Substitutions in a nanobody against an SH2 domain-containing protein

Target, an SH2 domain-containing protein from Percomorphaceae: MEREGLFIQSIYYGKIGSVVTERLLERFGQDGSFLLRDSETVQGAYCLCVRKAPFVYTYRLSHSTSGWSLQDSGESLRRFEALESLINHYRRVTVTRVGIVPLIAPLNKTQIPDSICEEFLYLEMSSGSSKT

Starting nanobody, numbered sequentially along the chain: QVQLQESGGGLVQAGGSLRVSCAASGRGSRFVNMAWFRQAPGKEREFLAAMDYRGNTEYGDSVRGRFTISRDYAKNSVDLQLDGLRPEDTAVYYCAASNFVGLFFRNEQDYYWGQGTQVTVSS

Predicted complex (target, then binder):
């Protein structure tokens, strides 16, 4: 994620877990709001999380030499060189054709008070750089 | 604080039926997928059935045609009707839940898990 541009960094919440994700999208988002996070259970994997009441839909992202893909989306063979290109693609496509919940409004970290982020988890990617 | 609580396990005669239930509670969104697994002593955990948010279902081969999964989205619960029970169905039955899209997960670590309910089938 650190190799991605400013847009991706603004919606990448790191290791916050699915419970925190749901609370953030509920409190600060709307239907169609989305964010990126680490997988809780698969080291080095990432998740795209999208709100559409009554659910938060979680899609696994994979990254290989062939690029980024959105797993379990009906288009899991489609690859993108940049993660922002993947996001832009799925913001444009017709949800009824690909079965993707609409990606309407990125949930930017600047919308979230720092105290809320600290209350749940430290939003750092790291092996050993955090002191908390 | 998501909690999954199974109930309805017990002792039943071979050929009998049992219904196990799982309620999800606590803060958070409702789950996209709910599923049932089981584990007998000395064996690997086995997938039994899953149902997604649209009502699509999938069943494990060993239980297809005997077990029926159902969900009550308003109660945020999932049930598994166990028919034609056999002694080899004796196991701890686990409820699982996930917000990942798709009925089949290659990585069971993406589930929230209940503590399980014992089902014992006597011969």
């Amino acid at each position: 994620m650190e190799r991605e541009g400013l847009f991706i960094q603004s919606i990448y919440y790191g290791k916050i877990g699915s419970v925190v994700t749901e609370r953030l999208l509920e409190r600060f988002g709307q239907d169609g709001s989305f964010l990126l996070r680490d997988s809780e259970t698969v080291q080095g994997a990432y998740c795209l999380c999208v709100r559409k009441a009554p659910f938060v839909y979680t899609y696994r992202l994979s990254h290989s030499t062939s690029g980024w893909s959105l797993q379990d989306s009906g288009e899991s063979l489609r690859r993108f060189e940049a993660l922002e290109s993947l996001i832009n693609h799925y913001r444009r496509v017709t949800v009824t054709r690909v079965g993707i919940v609409p990606l309407i409004a990125p949930l930017n970290k600047t919308q979230i008070p720092d105290s809320i982020c600290e209350e749940f988890l430290y939003l750092e990617m790291s092996s050993g750089s955090s002191k908390t | 604080q998501v909690q999954l609580q199974e109930s309805g396990g017990g002792l039943v005669q071979a050929g009998g039926s049992l219904r196990v239930s799982c309620a999800a509670s606590g803060r958070g969104s409702r789950f996209v997928n709910m599923a049932w697994f089981r584990q007998a002593p000395g064996k690997e955990r086995e997938f039994l059935a899953a149902m997604d948010y649209r009502g699509n279902t999938e069943y494990g081969d060993s239980v297809r045609g005997r077990f029926t999964i159902s969900r009550d989205y308003a109660k945020n619960s999932v049930d598994l009707q166990l028919d034609g029970l056999r002694p080899e169905d004796t196991a701890v039955y686990y409820c699982a839940a996930s917000n990942f899209v798709g009925l089949f997960f290659r990585n069971e670590q993406d589930y929230y898990w209940g503590q399980g309910t014992q089902v014992t089938v006597s011969s």

All structures and effects on binding described here were predicted computationally, and none was measured.

(1) The first candidate combined F31Y, N99L, D110N and Y112W in the starting nanobody. F31 in CDR1 had grazed target F55. In CDR3, N99 had hydrogen-bonded to target E22 and paired its backbone with target T58, D110 had formed a hydrogen bond to target T41 and a salt bridge with target R60, and Y112 had hydrogen-bonded to target S18 while resting on target V19. The combination was expected to hurt binding greatly, and the starting design remained the baseline. No reliable binding mode emerged. Leucine lacks a polar side chain and asparagine lacks a charge, so lost polar contacts were a plausible cause, although no single substitution could be blamed.

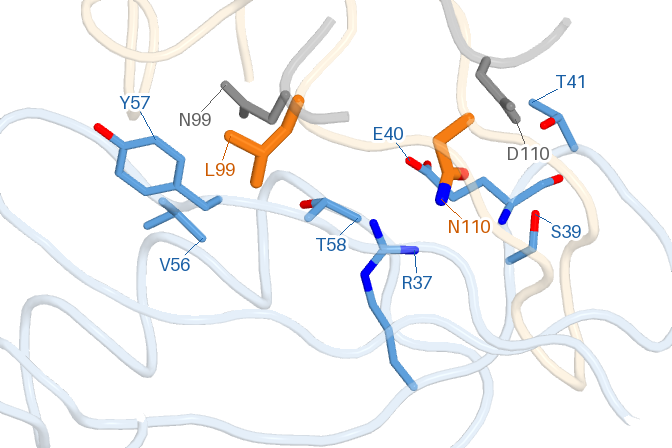
N99L and D110N superposed on the earlier pose near target R37, T41 and T58, with old side chains in gray, new ones in orange and target residues in blue. Dashes in these pictures mark polar contacts in a single prediction; the text follows the consensus of the predictions, so the two can differ.

(2) G28T added a side chain to a CDR1 glycine that had lightly touched target E22. It was expected to help and became the baseline. T28 itself only brushed target E26, but binder R27 gained a salt bridge with target E22, and binder R30 gained a backbone hydrogen bond with target P54. Threonine is less flexible than glycine, so it may have worked by settling the loop in a shape that suited its neighbours.

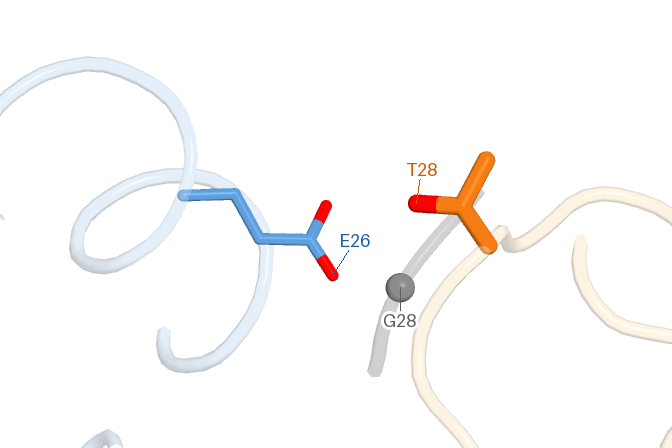
G28T near target E26, with the old binder superposed on the new pose.

(3) L103G removed a CDR3 side chain that had made no consistent contact with the target. Binding was expected to stay about the same, and leucine was retained. The glycine made only marginal contact with target D72, suggesting that neither residue contributed much in this version of the loop.

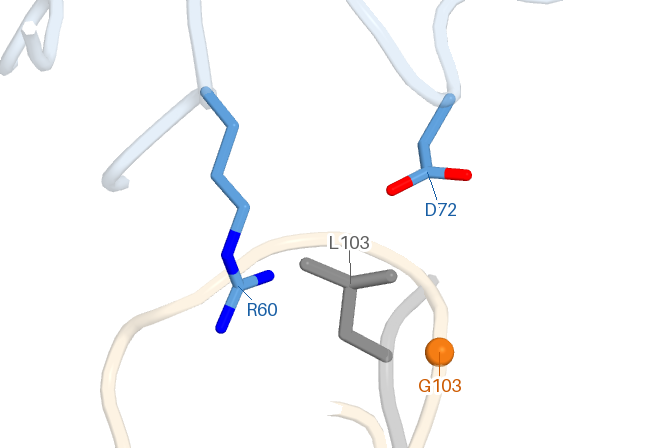
L103G with target R60 and D72.

(4) In CDR3, Q109W replaced a glutamine that had packed against target T41. The substitution was expected to hurt and was discarded. The tryptophan lay against target R60 instead. An aromatic ring can stack favorably on arginine, but here that contact apparently did not make up for leaving T41 or for bringing bulk near the salt bridge made by binder D110.

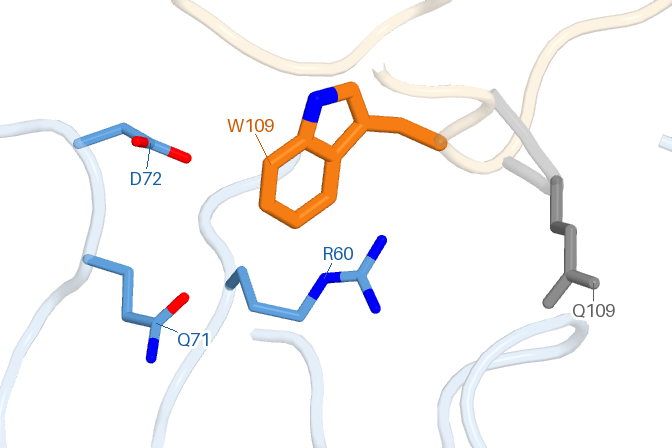
Q109W near target R60, Q71 and D72, with the old binder superposed on the new pose.

(5) R30W altered the CDR1 residue that had packed against target P54 and F55 and formed a backbone hydrogen bond with P54. This candidate was expected to hurt binding severely, so the baseline stood. Tryptophan preserved both the packing and the hydrogen bond, and the contacts therefore did not explain the result.

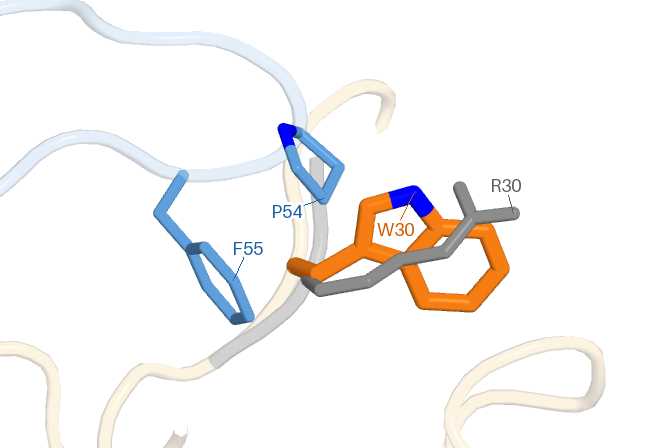
R30W beside target P54 and F55.

(6) N99D, G102H, N107H and D110T were introduced together in CDR3. N99 had bonded to target E22 and T58, and D110 to target T41 and R60, while G102 had grazed target D72 and N107 had lacked a stable partner. The set was expected to hurt considerably and was not kept. The complex could no longer be modelled with confidence. Aspartate at 99 would face the like charge of target E22, and threonine at 110 could not form a salt bridge. Either might have mattered, as might the histidines.

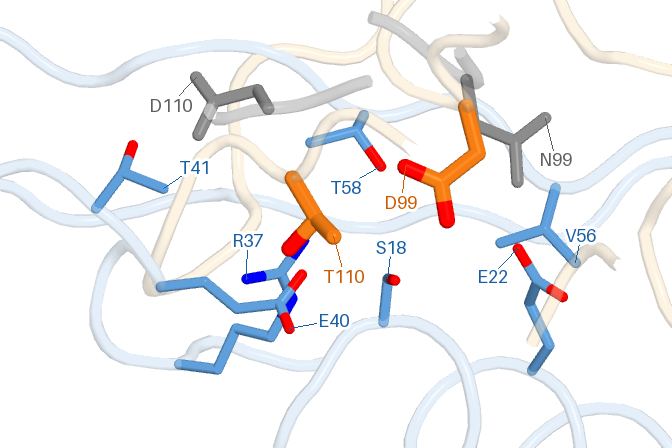
D110T and N99D superposed on the earlier pose near target E22, T41 and T58.

(7) F31E put an acidic residue in place of the CDR1 phenylalanine, which had only lightly contacted target F55. The change was expected to hurt badly and was dropped. No dependable pose was found. So small a contact did not account for so large an effect. The phenylalanine may have supported the loop's shape, or a charge may have been poorly tolerated beside the target's aromatic patch.

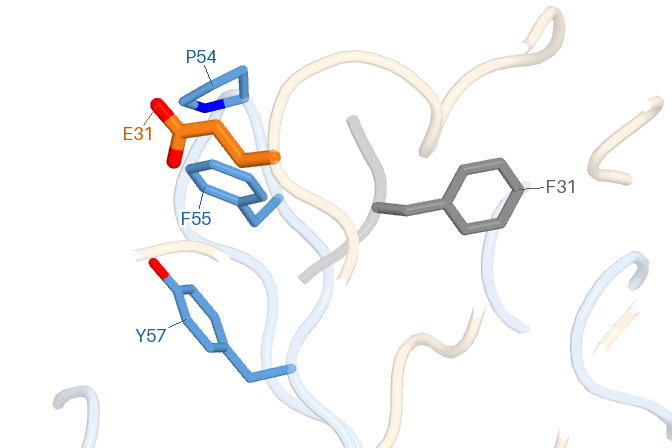
F31E superposed on the earlier pose near target P54, F55 and Y57.

(8) V101S changed a CDR3 valine that had packed against target Y57 and Y59 while hydrogen-bonding, backbone to backbone, with target T58. It was expected to hurt binding greatly, and valine stayed. The variant had no well-defined placement on the target. Valine favors an extended backbone and offers a nonpolar surface to aromatic rings, and the smaller, polar serine probably served less well in both roles.

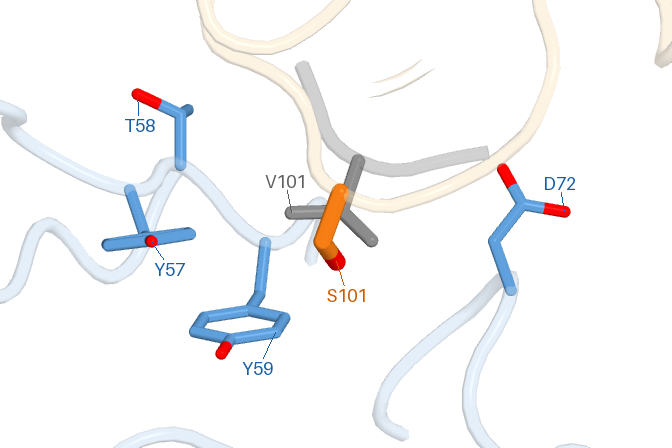
V101S with target Y57, T58, Y59 and D72.

(9) R27K exchanged one basic residue for another in CDR1, where the arginine had formed a salt bridge with target E22. The substitution was expected to make little difference, and the baseline kept arginine. Lysine only just reached E22. This suggested that the particular salt bridge was dispensable, perhaps because a positive charge remained near the acidic face of the target helix.

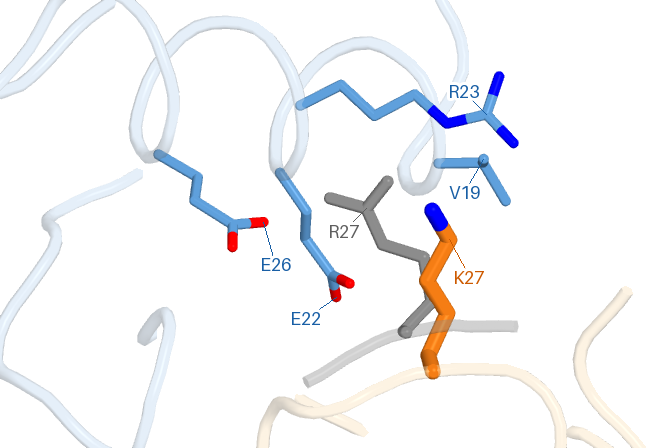
R27K with target V19, E22, R23 and E26.

(10) This candidate carried V32F in CDR1 and G102D, L103I and Y112R in CDR3. V32 had packed against target F55 and Y57, G102 had brushed target D72, L103 had had no regular contact, and Y112 had hydrogen-bonded to target S18. Together they were expected to hurt severely, and none was adopted. The prediction gave no trustworthy arrangement of the chains. Phenylalanine may have crowded the site that valine filled, or arginine may have been a poor replacement for tyrosine, but the individual effects could not be separated.

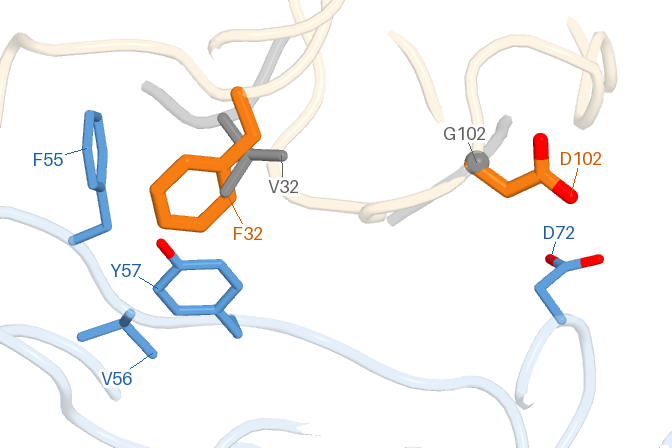
V32F and G102D with target F55, Y57 and D72.

(11) T28Q, R30L and V32I in CDR1 were combined with N99V in CDR3. T28 had grazed target E26, R30 had engaged target P54 and F55, V32 had rested on target F55 and Y57, and N99 had bonded to target E22 and T58. The candidate was expected to hurt greatly and left the baseline unchanged. Its binding mode was unresolved. Valine could not reproduce the side-chain hydrogen bond to E22. All the candidates that altered N99 fared poorly, which was consistent with a role for that bond, though each carried other substitutions.

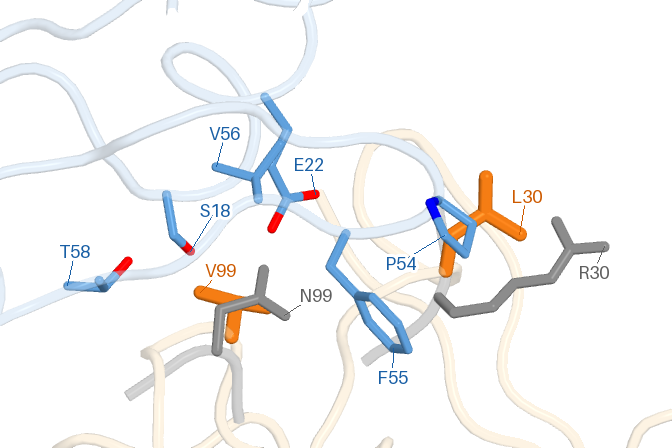
N99V and R30L superposed on the earlier pose near target E22, P54, F55 and T58.

(12) V101A shortened the CDR3 valine that had lain against target Y57 and Y59 and paired with the backbone of target T58. This was expected to hurt by a wide margin and was set aside. Alanine kept the T58 hydrogen bond and the Y59 contact but lost Y57, and binder R30 lost its backbone bond to target P54. Taken with V101S, the result suggested that the position needed enough nonpolar bulk to span both tyrosines.

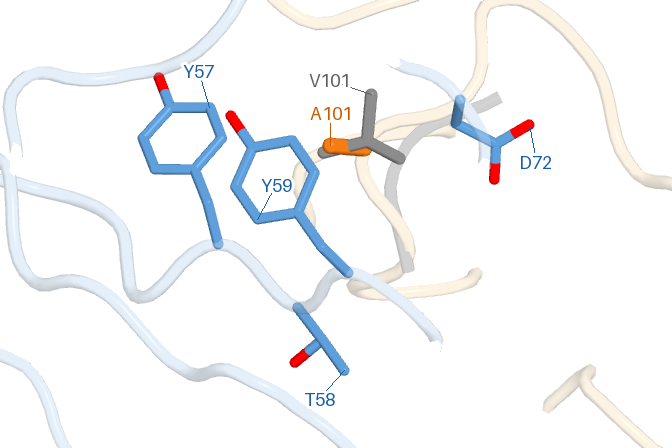
V101A with target Y57, T58, Y59 and D72.

(13) R27L placed a hydrophobic residue at the CDR1 position that had formed a salt bridge with target E22. It was expected to hurt binding greatly, so arginine was retained. No convincing complex was obtained. Since lysine had been tolerated, the likely requirement was a positive, or at least polar, side chain near target E22 and E26.

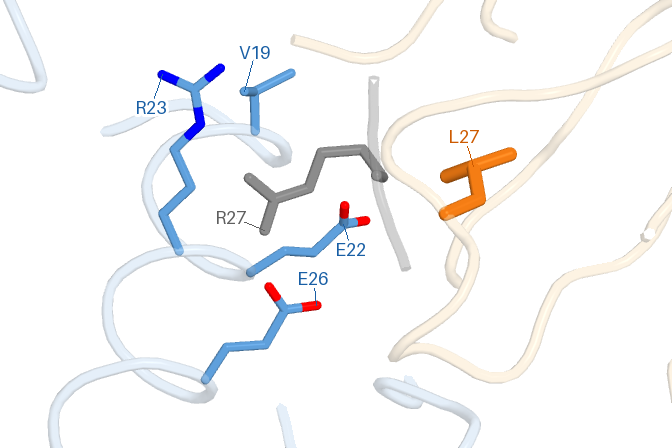
R27L superposed on the earlier pose near target V19, E22, R23 and E26.

(14) G102D, F105S, R106G and Q109K were made together in CDR3. G102 had lightly touched target D72, F105 and R106 had made no persistent contacts, and Q109 had packed against target T41. The combination was expected to help greatly, and all four substitutions entered the baseline. D102 formed a salt bridge with target R60, and binder S29 gained a hydrogen bond from its backbone to target E26. The other new residues made only glancing contacts: S105 with target S73, G106 with target R60, and K109 with target T41, K131 and T132.

A second acidic partner for target R60 was a plausible source of the gain, as was removing the positive charge of binder R106 from its vicinity. No substitution was tested alone, however, and G102D had also been part of the unfavorable candidate 10.

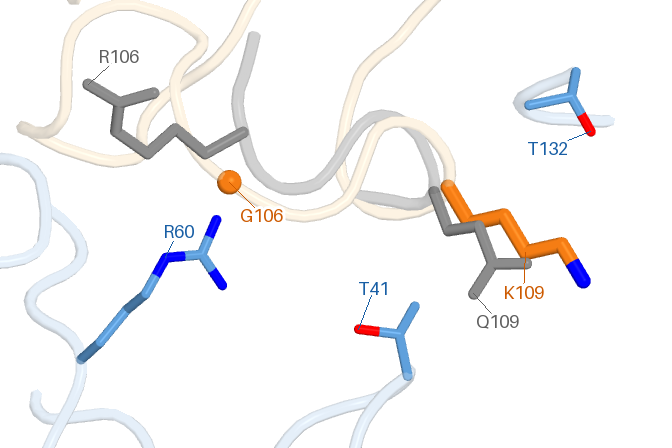
Q109K and R106G with target T41, R60 and T132.

(15) Y111W enlarged a CDR3 aromatic residue that had brushed target R60 and K131. The substitution was expected to hurt and was not carried forward. Tryptophan kept only the faint K131 contact. Binder D102 traded its salt bridge with target R60 for a backbone hydrogen bond and pressed against the similarly charged target D72, while binder S29 lost its backbone bond to target E26. The larger ring probably disturbed neighbouring contacts without adding useful ones of its own.

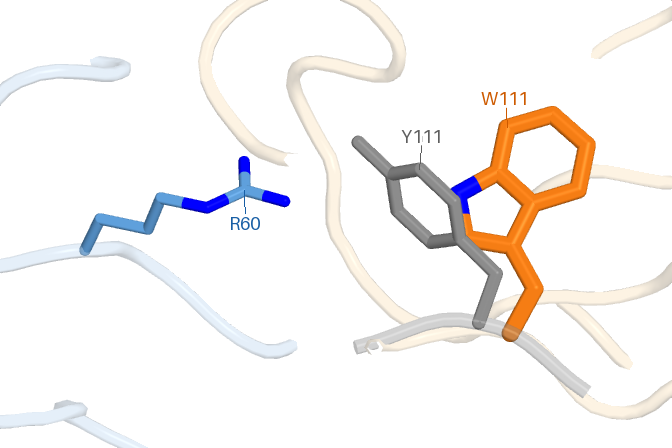
Y111W beside target R60.

(16) L103G was tried again in the altered CDR3, where the leucine now grazed target S73. This time it was expected to help, and it joined the baseline. Glycine had no consistent target contact, and binder D102 moved close to the like charge of target D72, so the contacts did not explain the gain. Added flexibility may have suited the remodelled loop. The contrast with candidate 3 indicated that the effect depended on the surrounding sequence.

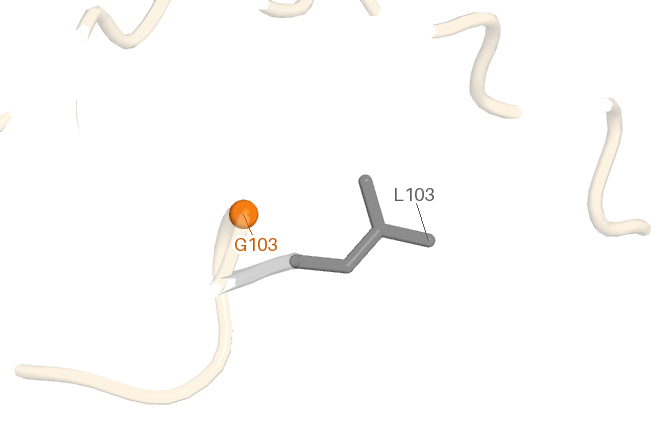
Close-up of L103G, with no target residue near enough to be drawn.

(17) R30Y replaced the CDR1 arginine that had rested on target P54 and F55 and bonded to the P54 backbone. It was expected neither to help nor to hurt appreciably, and arginine remained. Tyrosine kept the same contacts, and binder N99 gained packing against target E22. A positive charge thus seemed unnecessary at position 30. The tryptophan of candidate 5 may have been too large, although it was tested on an earlier baseline.

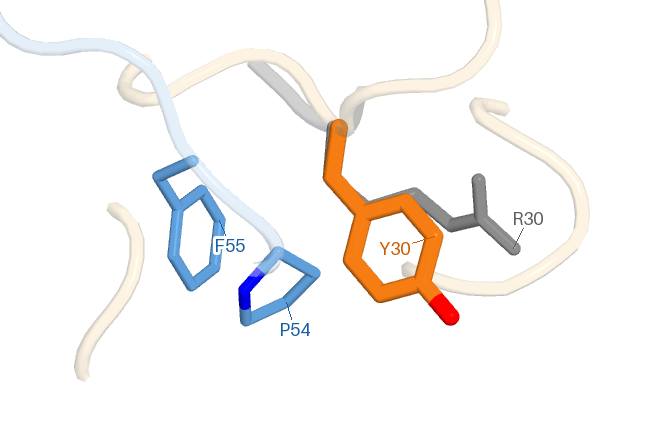
R30Y beside target P54 and F55.

The best design overall was candidate 16, which carried G28T, G102D, L103G, F105S, R106G and Q109K. Its interface was modelled with confidence, and it was expected to bind far better than the starting nanobody.

Final sequence: QVQLQESGGGLVQAGGSLRVSCAASGRTSRFVNMAWFRQAPGKEREFLAAMDYRGNTEYGDSVRGRFTISRDYAKNSVDLQLDGLRPEDTAVYYCAASNFVDGFSGNEKDYYWGQGTQVTVSS

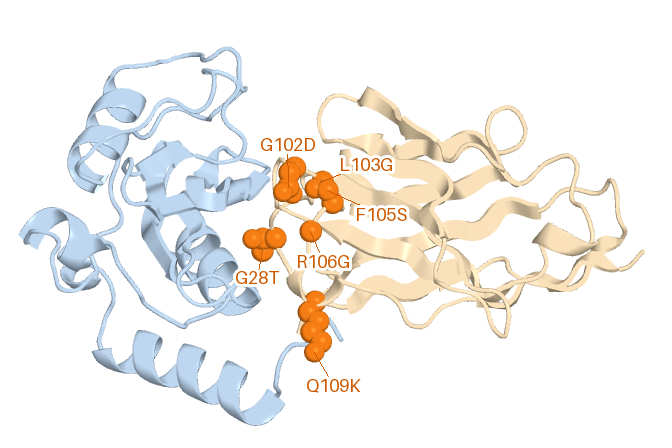
The final complex, with the target in pale blue, the binder in pale orange and side chains that differ from the start as orange spheres.

The predictions favored a binder that paired CDR3 with the target's strand through backbone hydrogen bonds from N99 and V101 to target T58, with nonpolar side chains on either side. Binder V101 covered target Y57 and Y59, and neither serine nor alanine could replace it. Binder F100 lay against target C47, T58 and R60, while binder V32 and Y53 covered target F55 and Y57. Arginine or tyrosine at binder position 30 suited target P54 and F55.

Around this core, the predictions favored complementary charges and hydrogen bonds. Target E22 and E26 were best met by a basic residue at binder position 27, supported in the final model by hydrogen bonds from binder T28, S29, N99 and Y112. Target R60 was met by the acidic binder residues D102 and D110, although their separate contributions were not established. Threonine at binder position 28 and, in the remodelled CDR3, glycine at 103 were preferred, probably for their effects on loop shape. The substitutions to avoid in the binder were a smaller residue at 101, leucine at 27, glutamate at 31, and tryptophan at 30, 109 or 111.